# Mutating a nanobody against 7,8-dihydroneopterin aldolase

The target is 7,8-dihydroneopterin aldolase, a folate biosynthesis enzyme, from Acidobacteriota.

Target sequence: MDQVFIHRLETYCIVGVNPWEREVQQKVCLDIVMDCSTREAAADDDMAKAVDYRAVAKAVLDLVTNSRFYLVEALAEAVAKLILEVQPRVQAVTVTVSKPGAVRFAQEVGVRIRREREKPQ

Starting nanobody, numbered sequentially: QVQLVESGGGLVQAGGSLRLSCAASERTFRIYIMGWFRQAPGKEREFVAAIHWDDGHTDYADSVKGRFTISRDNNKNTISLQMNSLKPEDTAVYYCAANVRDPNGYYYDWDDHWGQGTQVTVSS

Computed backbone of the complex, before any changes:
């Protein structure tokens, strides 16, 4: 399946379980991959048939910047849910949430999840 | 271990200004975040301000936003807190704190690295 992506969307938010993490914002980085067909948008050169990655980025940044999750897993889950709600053409989303510089010799550590749109029964 | 040394506290009248400084003593530690917390008598410690070392991003408690300014000097591993329009409720012991990594990569957070504190007293 074709993919639309947003690479390294960065912001600051409250995340983590340690007492200081509840008070001081940390940098988080998001990578978003949205599974969707691009054929209809391309056939007619029609923005109305494309995934609106600008709208996705804006909505995700607003959610994350104002969030206070304890776990990056919960943050990633909320982001995946938001994208599926606001972009009906997206059939599945892969969300990576990472914290740059948290581990020596690693550029970042984090979680990657994939959530698919549920089919009607 | 890194030692944090605060200076600049004192007595000031309401509406006045003070400038606090904090220096990290060990240059081989990598600073991630440095900042200030405060504790008034009979109250819990509260966050005041922080600055991220890599990009200079600042974070302020709502109670001080617009009145206090945190700044850094990367070459000297120091931060400053410019406190303007001081109010009696700003009276507290101000503690410098840091998130750092040592040369071996071991992580030390705010709970592990506190200065001894500097008293700020704002008279009405």
């Amino acid at each position: 399946m074709d993919q639309v992506f947003i690479h390294r969307l960065e912001t600051y938010c409250i995340v983590g379980v340690n007492p200081w993490e509840r008070e001081v914002q940390q940098k988080v980085c998001l990578d978003i991959v949205m599974d969707c067909s691009t054929r209809e948008a391309a056939a007619d050169d029609d923005m109305a048939k494309a995934v609106d990655y600008r709208a996705v980025a804006k909505a995700v940044l607003d959610l994350v910047t104002n969030s206070r999750f304890y776990l990056v897993e919960a943050l990633a889950e909320a982001v995946a849910k938001l994208i599926l709600e606001v972009q009906p053409r997206v059939q599945a989303v892969t969300v990576t949430v990472s914290k740059p510089g948290a581990v020596r010799f690693a550029q970042e550590v984090g979680v990657r999840i994939r959530r698919e749109r549920e089919k009607p029964q | 271990q890194v030692q944090l040394v605060e200076s600049g506290g004192g007595l000031v009248q309401a509406g006045g200004s003070l400038r606090l400084s904090c220096a990290a003593s060990e240059r081989t530690f990598r600073i991630y975040i440095m900042g200030w917390f405060r504790q008034a008598p009979g109250k819990e410690r509260e966050f005041v301000a922080a600055i991220h070392w890599d990009d200079g991003h600042t974070d302020y408690a709502d109670s001080v936003k617009g009145r206090f300014t945190i700044s850094r000097d990367n070459n000297k591993n120091t931060i400053s807190l410019q406190m303007n329009s001081l109010k009696p409720e700003d009276t507290a012991v101000y503690y410098c704190a840091a998130n750092v990594r040592d040369p071996n990569g071991y992580y030390y957070d705010w709970d592990d690295h506190w200065g001894q504190g500097t008293q700020v007293t704002v008279s009405s």

The target's site spans strand residues Y12, Q26 and K27, helical W20 and E23, and loop residues V24, Q25 and G101 to F105. Initially, the binder's CDR2 meets target Y12 and Q25, while its I33, F47 and W110 gather around target V24.

All structures and binding effects here come from computer prediction, not laboratory testing. Each mutant is built on the baseline, the best design so far.

## P103->T

With P103->T, the binder is predicted to grip the target about the same. Neither side chain makes steady target contact from this CDR3 position, and proline stays.

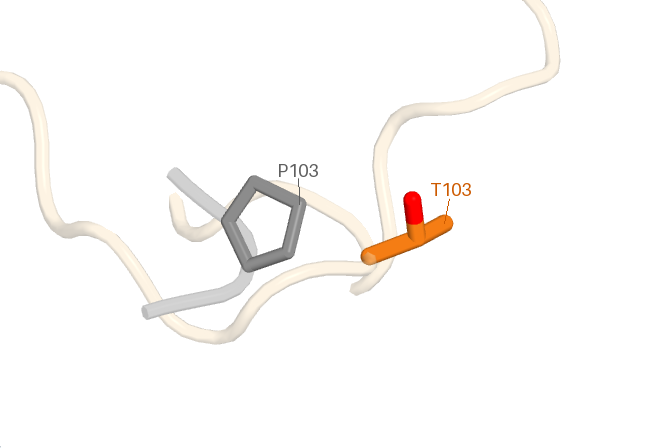
P103->T, with the old side chain gray and the new one orange; target residues, blue in these close-ups, are too distant to appear. Throughout, dashed lines are the polar contacts of just the one model drawn; some don't hold up in repeat predictions, and the text doesn't count them.

## Y107->Q/D112->M

The Y107->Q/D112->M mutant should bind more avidly than the baseline. CDR3 position 107 has no steady target contact before or after. At 112, an unengaged aspartate becomes a methionine lying against target W20, a natural partner for a flexible, nonpolar chain.

Binder I33 also reaches W20, H52 meets target Q26, and W110 trades packing against W20 for a backbone hydrogen bond to it. Binder H57 and D59 lose hydrogen bonds to target Q25. This mutant alone cannot apportion credit, and both mutations enter the baseline.

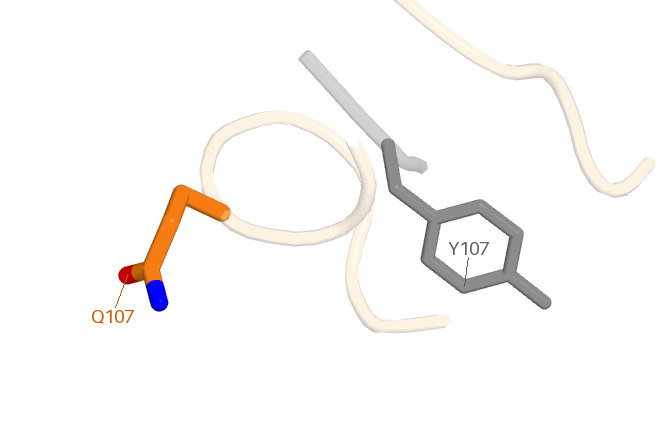
Y107->Q, with the old binder overlaid on the new pose and no target residue near enough to draw.

## R101->L

Grafting R101->L onto the baseline leaves its predicted grip essentially unchanged. The CDR3 arginine only grazes target A102 and R104, whereas leucine rests against R104. That added contact brings no evident gain, so arginine stays.

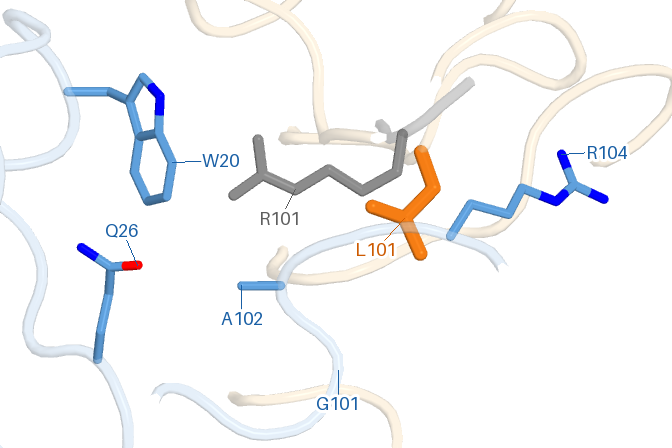
R101->L beside target W20, Q26, G101, A102 and R104.

## M112->D

For predicted binding, M112->D is detrimental. Restoring aspartate removes this position's packing against target W20. Binder W110 loses its backbone hydrogen bond to W20, though D59 regains one to the target's Q25 backbone. Because Q107 is still present, this reversal isolates a benefit from methionine, probably through covering the tryptophan ring. M112 stays.

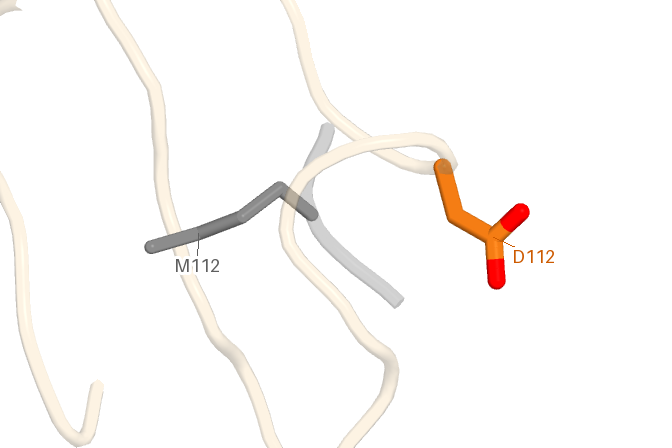
M112->D, with the old binder overlaid on the new pose and no target residue within drawing range.

## H52->F

The complex bearing H52->F is likely far looser than the baseline's. In CDR2, histidine sits against target Y12 and Q26 and hydrogen-bonds to the Q25 backbone. Phenylalanine is larger and cannot form that bond, which may explain why the mutant has no reliable placement. It is dropped.

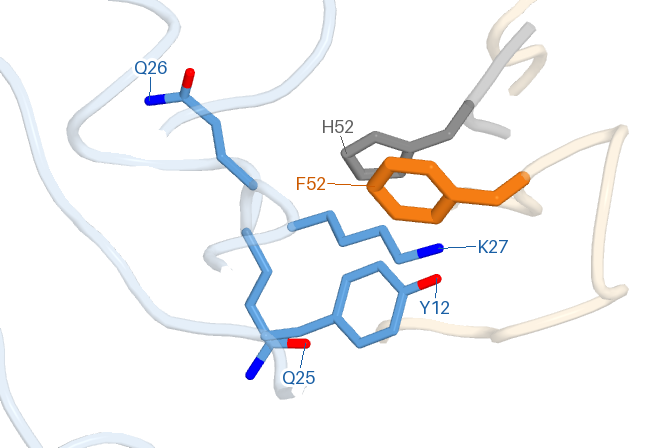
H52->F among target Y12, Q25, Q26 and K27.

## D111->G

With D111->G, the modelled grip is about the same. Both residues merely brush target W20 from CDR3, and binder H52 loses contact with target Q26. The acidic side chain seems dispensable, but the baseline keeps it.

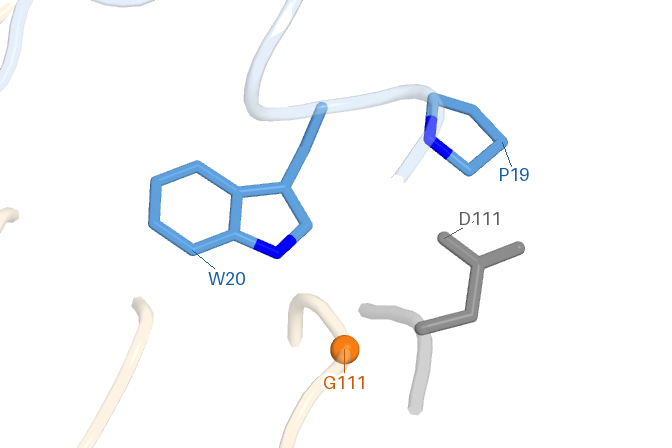
D111->G near target P19 and W20.

## I33->L

The I33->L mutant is expected to bind much as the baseline does. In CDR1, isoleucine touches target W20 and V24, while leucine retains only V24. The pose shifts, separating binder H52 from target Q26. Binder Y32 now hydrogen-bonds to the target's K27 backbone, and the backbones of binder P103 and Y108 bond to target R104. Gains and losses apparently balance, and I33 remains.

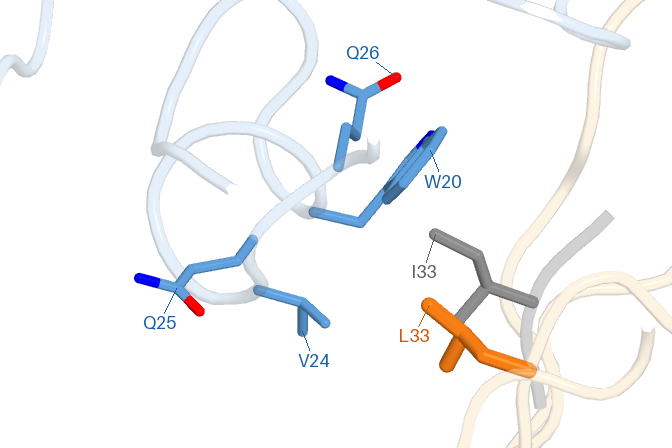
I33->L beside target W20, V24, Q25 and Q26.

## P103->D

Introducing P103->D leaves the computed grip about where it was. Proline has no steady contact, and aspartate only skims target R104. Opposite charges can attract, but this pair seems too loosely associated to help. Proline stays.

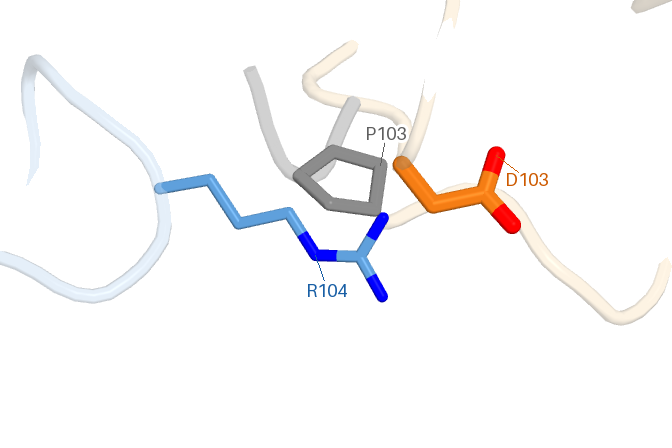
P103->D near target R104, with the old binder overlaid on the new pose.

## A50->D/H52->E

For predicted binding, A50->D/H52->E is strongly detrimental. In the baseline's CDR2, A50 lies at the edge of target V24, and H52 engages target Y12, Q25 and Q26. The mutant cannot be placed with confidence. Carboxylates are costly to bury beside nonpolar groups and cannot donate a hydrogen bond to a backbone carbonyl. Either mutation could be responsible, and neither is kept.

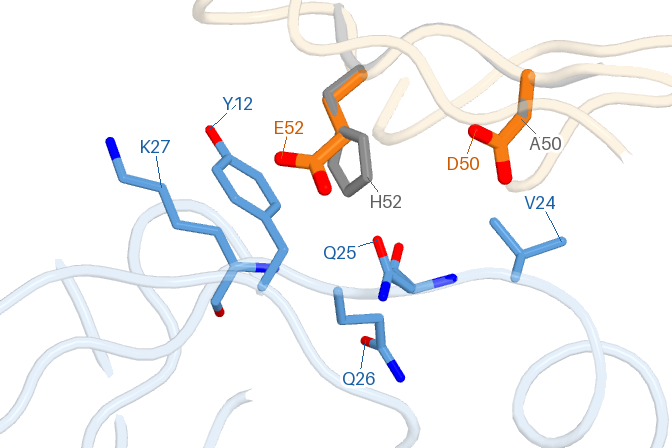
A50->D/H52->E overlaid on the earlier pose, with target Y12, V24, Q25, Q26 and K27.

## D111->Y

The complex carrying D111->Y is likely looser than the baseline's. Like aspartate, tyrosine makes only glancing contact with target W20. Binder I33 loses its packing on W20, despite new backbone hydrogen bonds from binder P103 and Y106 to target R104. Since glycine is tolerated here, added bulk is a likelier cause than lost charge. D111 remains.

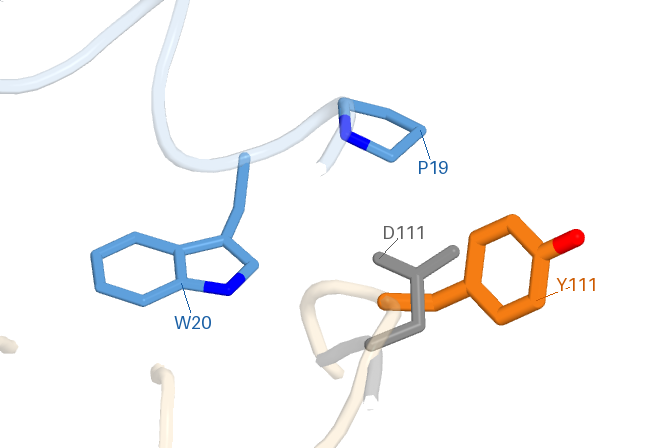
D111->Y near target P19 and W20.

## H52->N

With H52->N, the binder is predicted to grip the target better. Asparagine preserves the contact with target Y12 and the hydrogen bond to the Q25 backbone, while giving up Q26. Binder R30 also settles against target R104. Alongside the phenylalanine and glutamate mutants, this suggests that position 52 suits a compact, neutral hydrogen-bond donor. N52 joins the baseline.

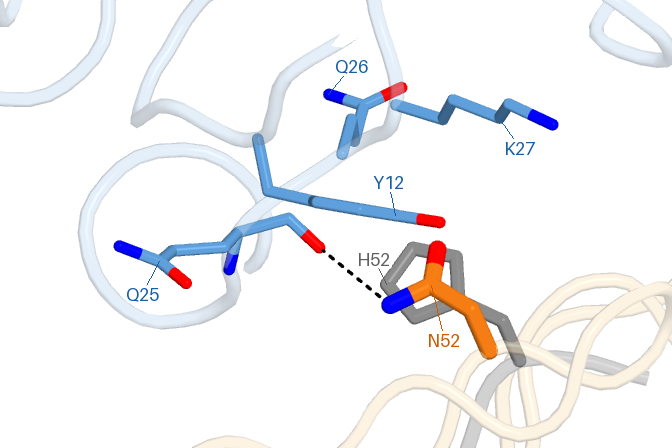
H52->N among target Y12, Q25, Q26 and K27.

## I33->G/D59->E

The I33->G/D59->E mutant should bind far less avidly than the baseline, and it has no dependable pose. Glycine removes the side chain covering target W20 and V24, while glutamate lengthens the CDR2 residue resting on target Q25. A hydrophobic gap would fit leucine's tolerance at 33, but the effects cannot be separated. Both mutations are discarded.

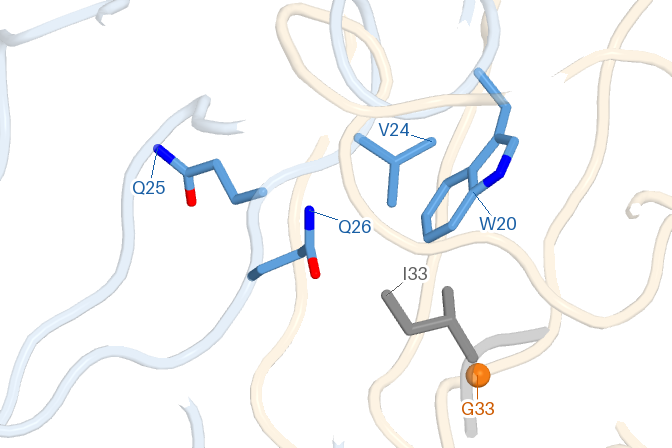
I33->G overlaid on the earlier pose, with target W20, V24, Q25 and Q26.

## N99->V

Grafting N99->V onto the baseline improves its predicted grip. Both CDR3 residues lie against target W20, but nonpolar valine probably suits the ring better than an amide does.

Binder W110 gains packing against target W20 and A102, and binder R101 hydrogen-bonds to the target's G101 backbone. Meanwhile, binder R30 releases target G101, and binder T28 loses its backbone hydrogen bond to target R104. V99 is carried forward.

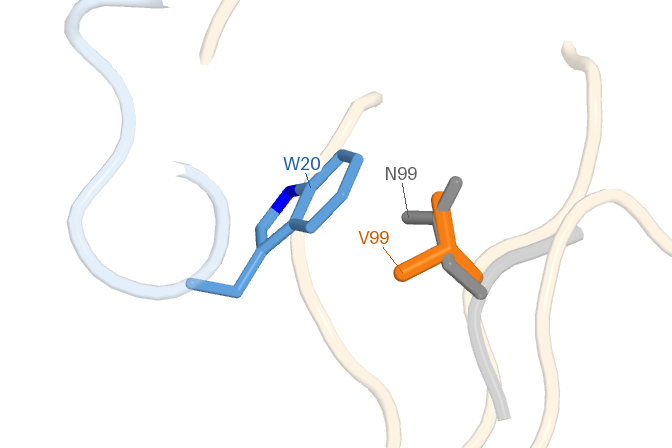
N99->V beside target W20.

## A50->S

For predicted binding, A50->S is neutral. Serine, like alanine, only just reaches target V24, so a small hydroxyl seems tolerable but unhelpful. Alanine stays.

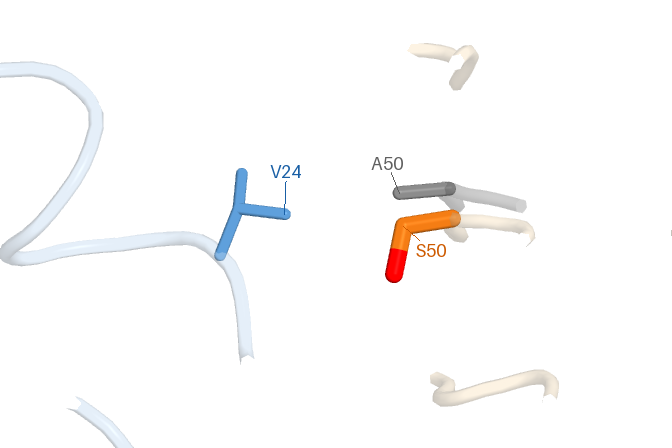
A50->S near target V24.

## Y32->F/D102->G

The complex bearing Y32->F/D102->G is likely much looser than the baseline's. In CDR1, Y32 contacts target W20, Q26, G101 and A102 and hydrogen-bonds to Q26. Phenylalanine, lacking the hydroxyl, retains only W20 and G101. Binder position 102 makes no steady contact either way, though glycine could make CDR3 floppier. The lost hydrogen bond is a plausible but unproven cause, and neither mutation is kept.

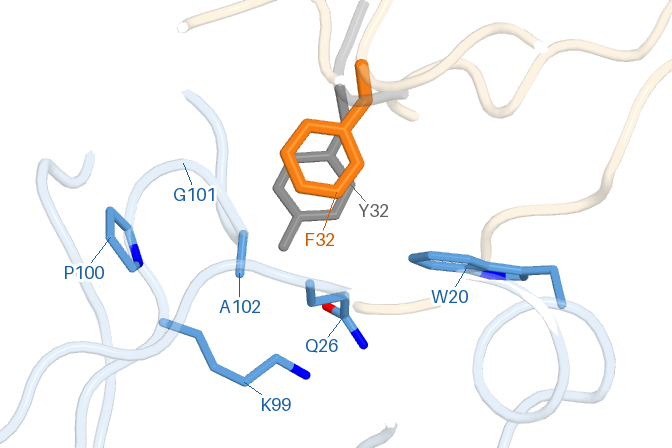
Y32->F among target W20, Q26, K99, P100, G101 and A102.

## What this target wants

The best design carries H52->N/N99->V/Y107->Q/D112->M and is predicted to bind far better than the starting nanobody, through a confidently modelled interface.

Final sequence: QVQLVESGGGLVQAGGSLRLSCAASERTFRIYIMGWFRQAPGKEREFVAAINWDDGHTDYADSVKGRFTISRDNNKNTISLQMNSLKPEDTAVYYCAAVVRDPNGYQYDWDMHWGQGTQVTVSS

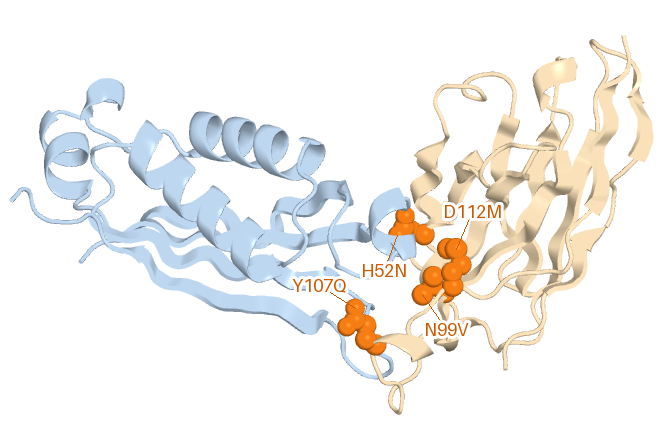
The final complex, with the target pale blue, the binder pale orange and the mutated side chains as orange spheres.

The predictions favor a hydrophobic cover for target W20, supplied by binder Y32, I33, V99, W110 and M112, with I33 and F47 covering target V24. The clearest support is for valine at 99 and methionine at 112.

They also favor polar partners nearby. Binder N52, D55 and H57 surround target Y12. D55 hydrogen-bonds to it and forms a salt bridge with target K27, while H57 and Y32 hydrogen-bond to target Q25 and Q26, respectively. Position 52 does best with a small, neutral, polar side chain, although its bond to Q25 is absent from the final model.

Extra contacts with target R104 do not by themselves promise a gain. The predictions argue against phenylalanine at binder position 52, tyrosine at 111 and aspartate at 112. More tentatively, since these mutations come in pairs, they discourage acids at 50 and 52, removing the side chain at 33, and losing the hydroxyl of Y32.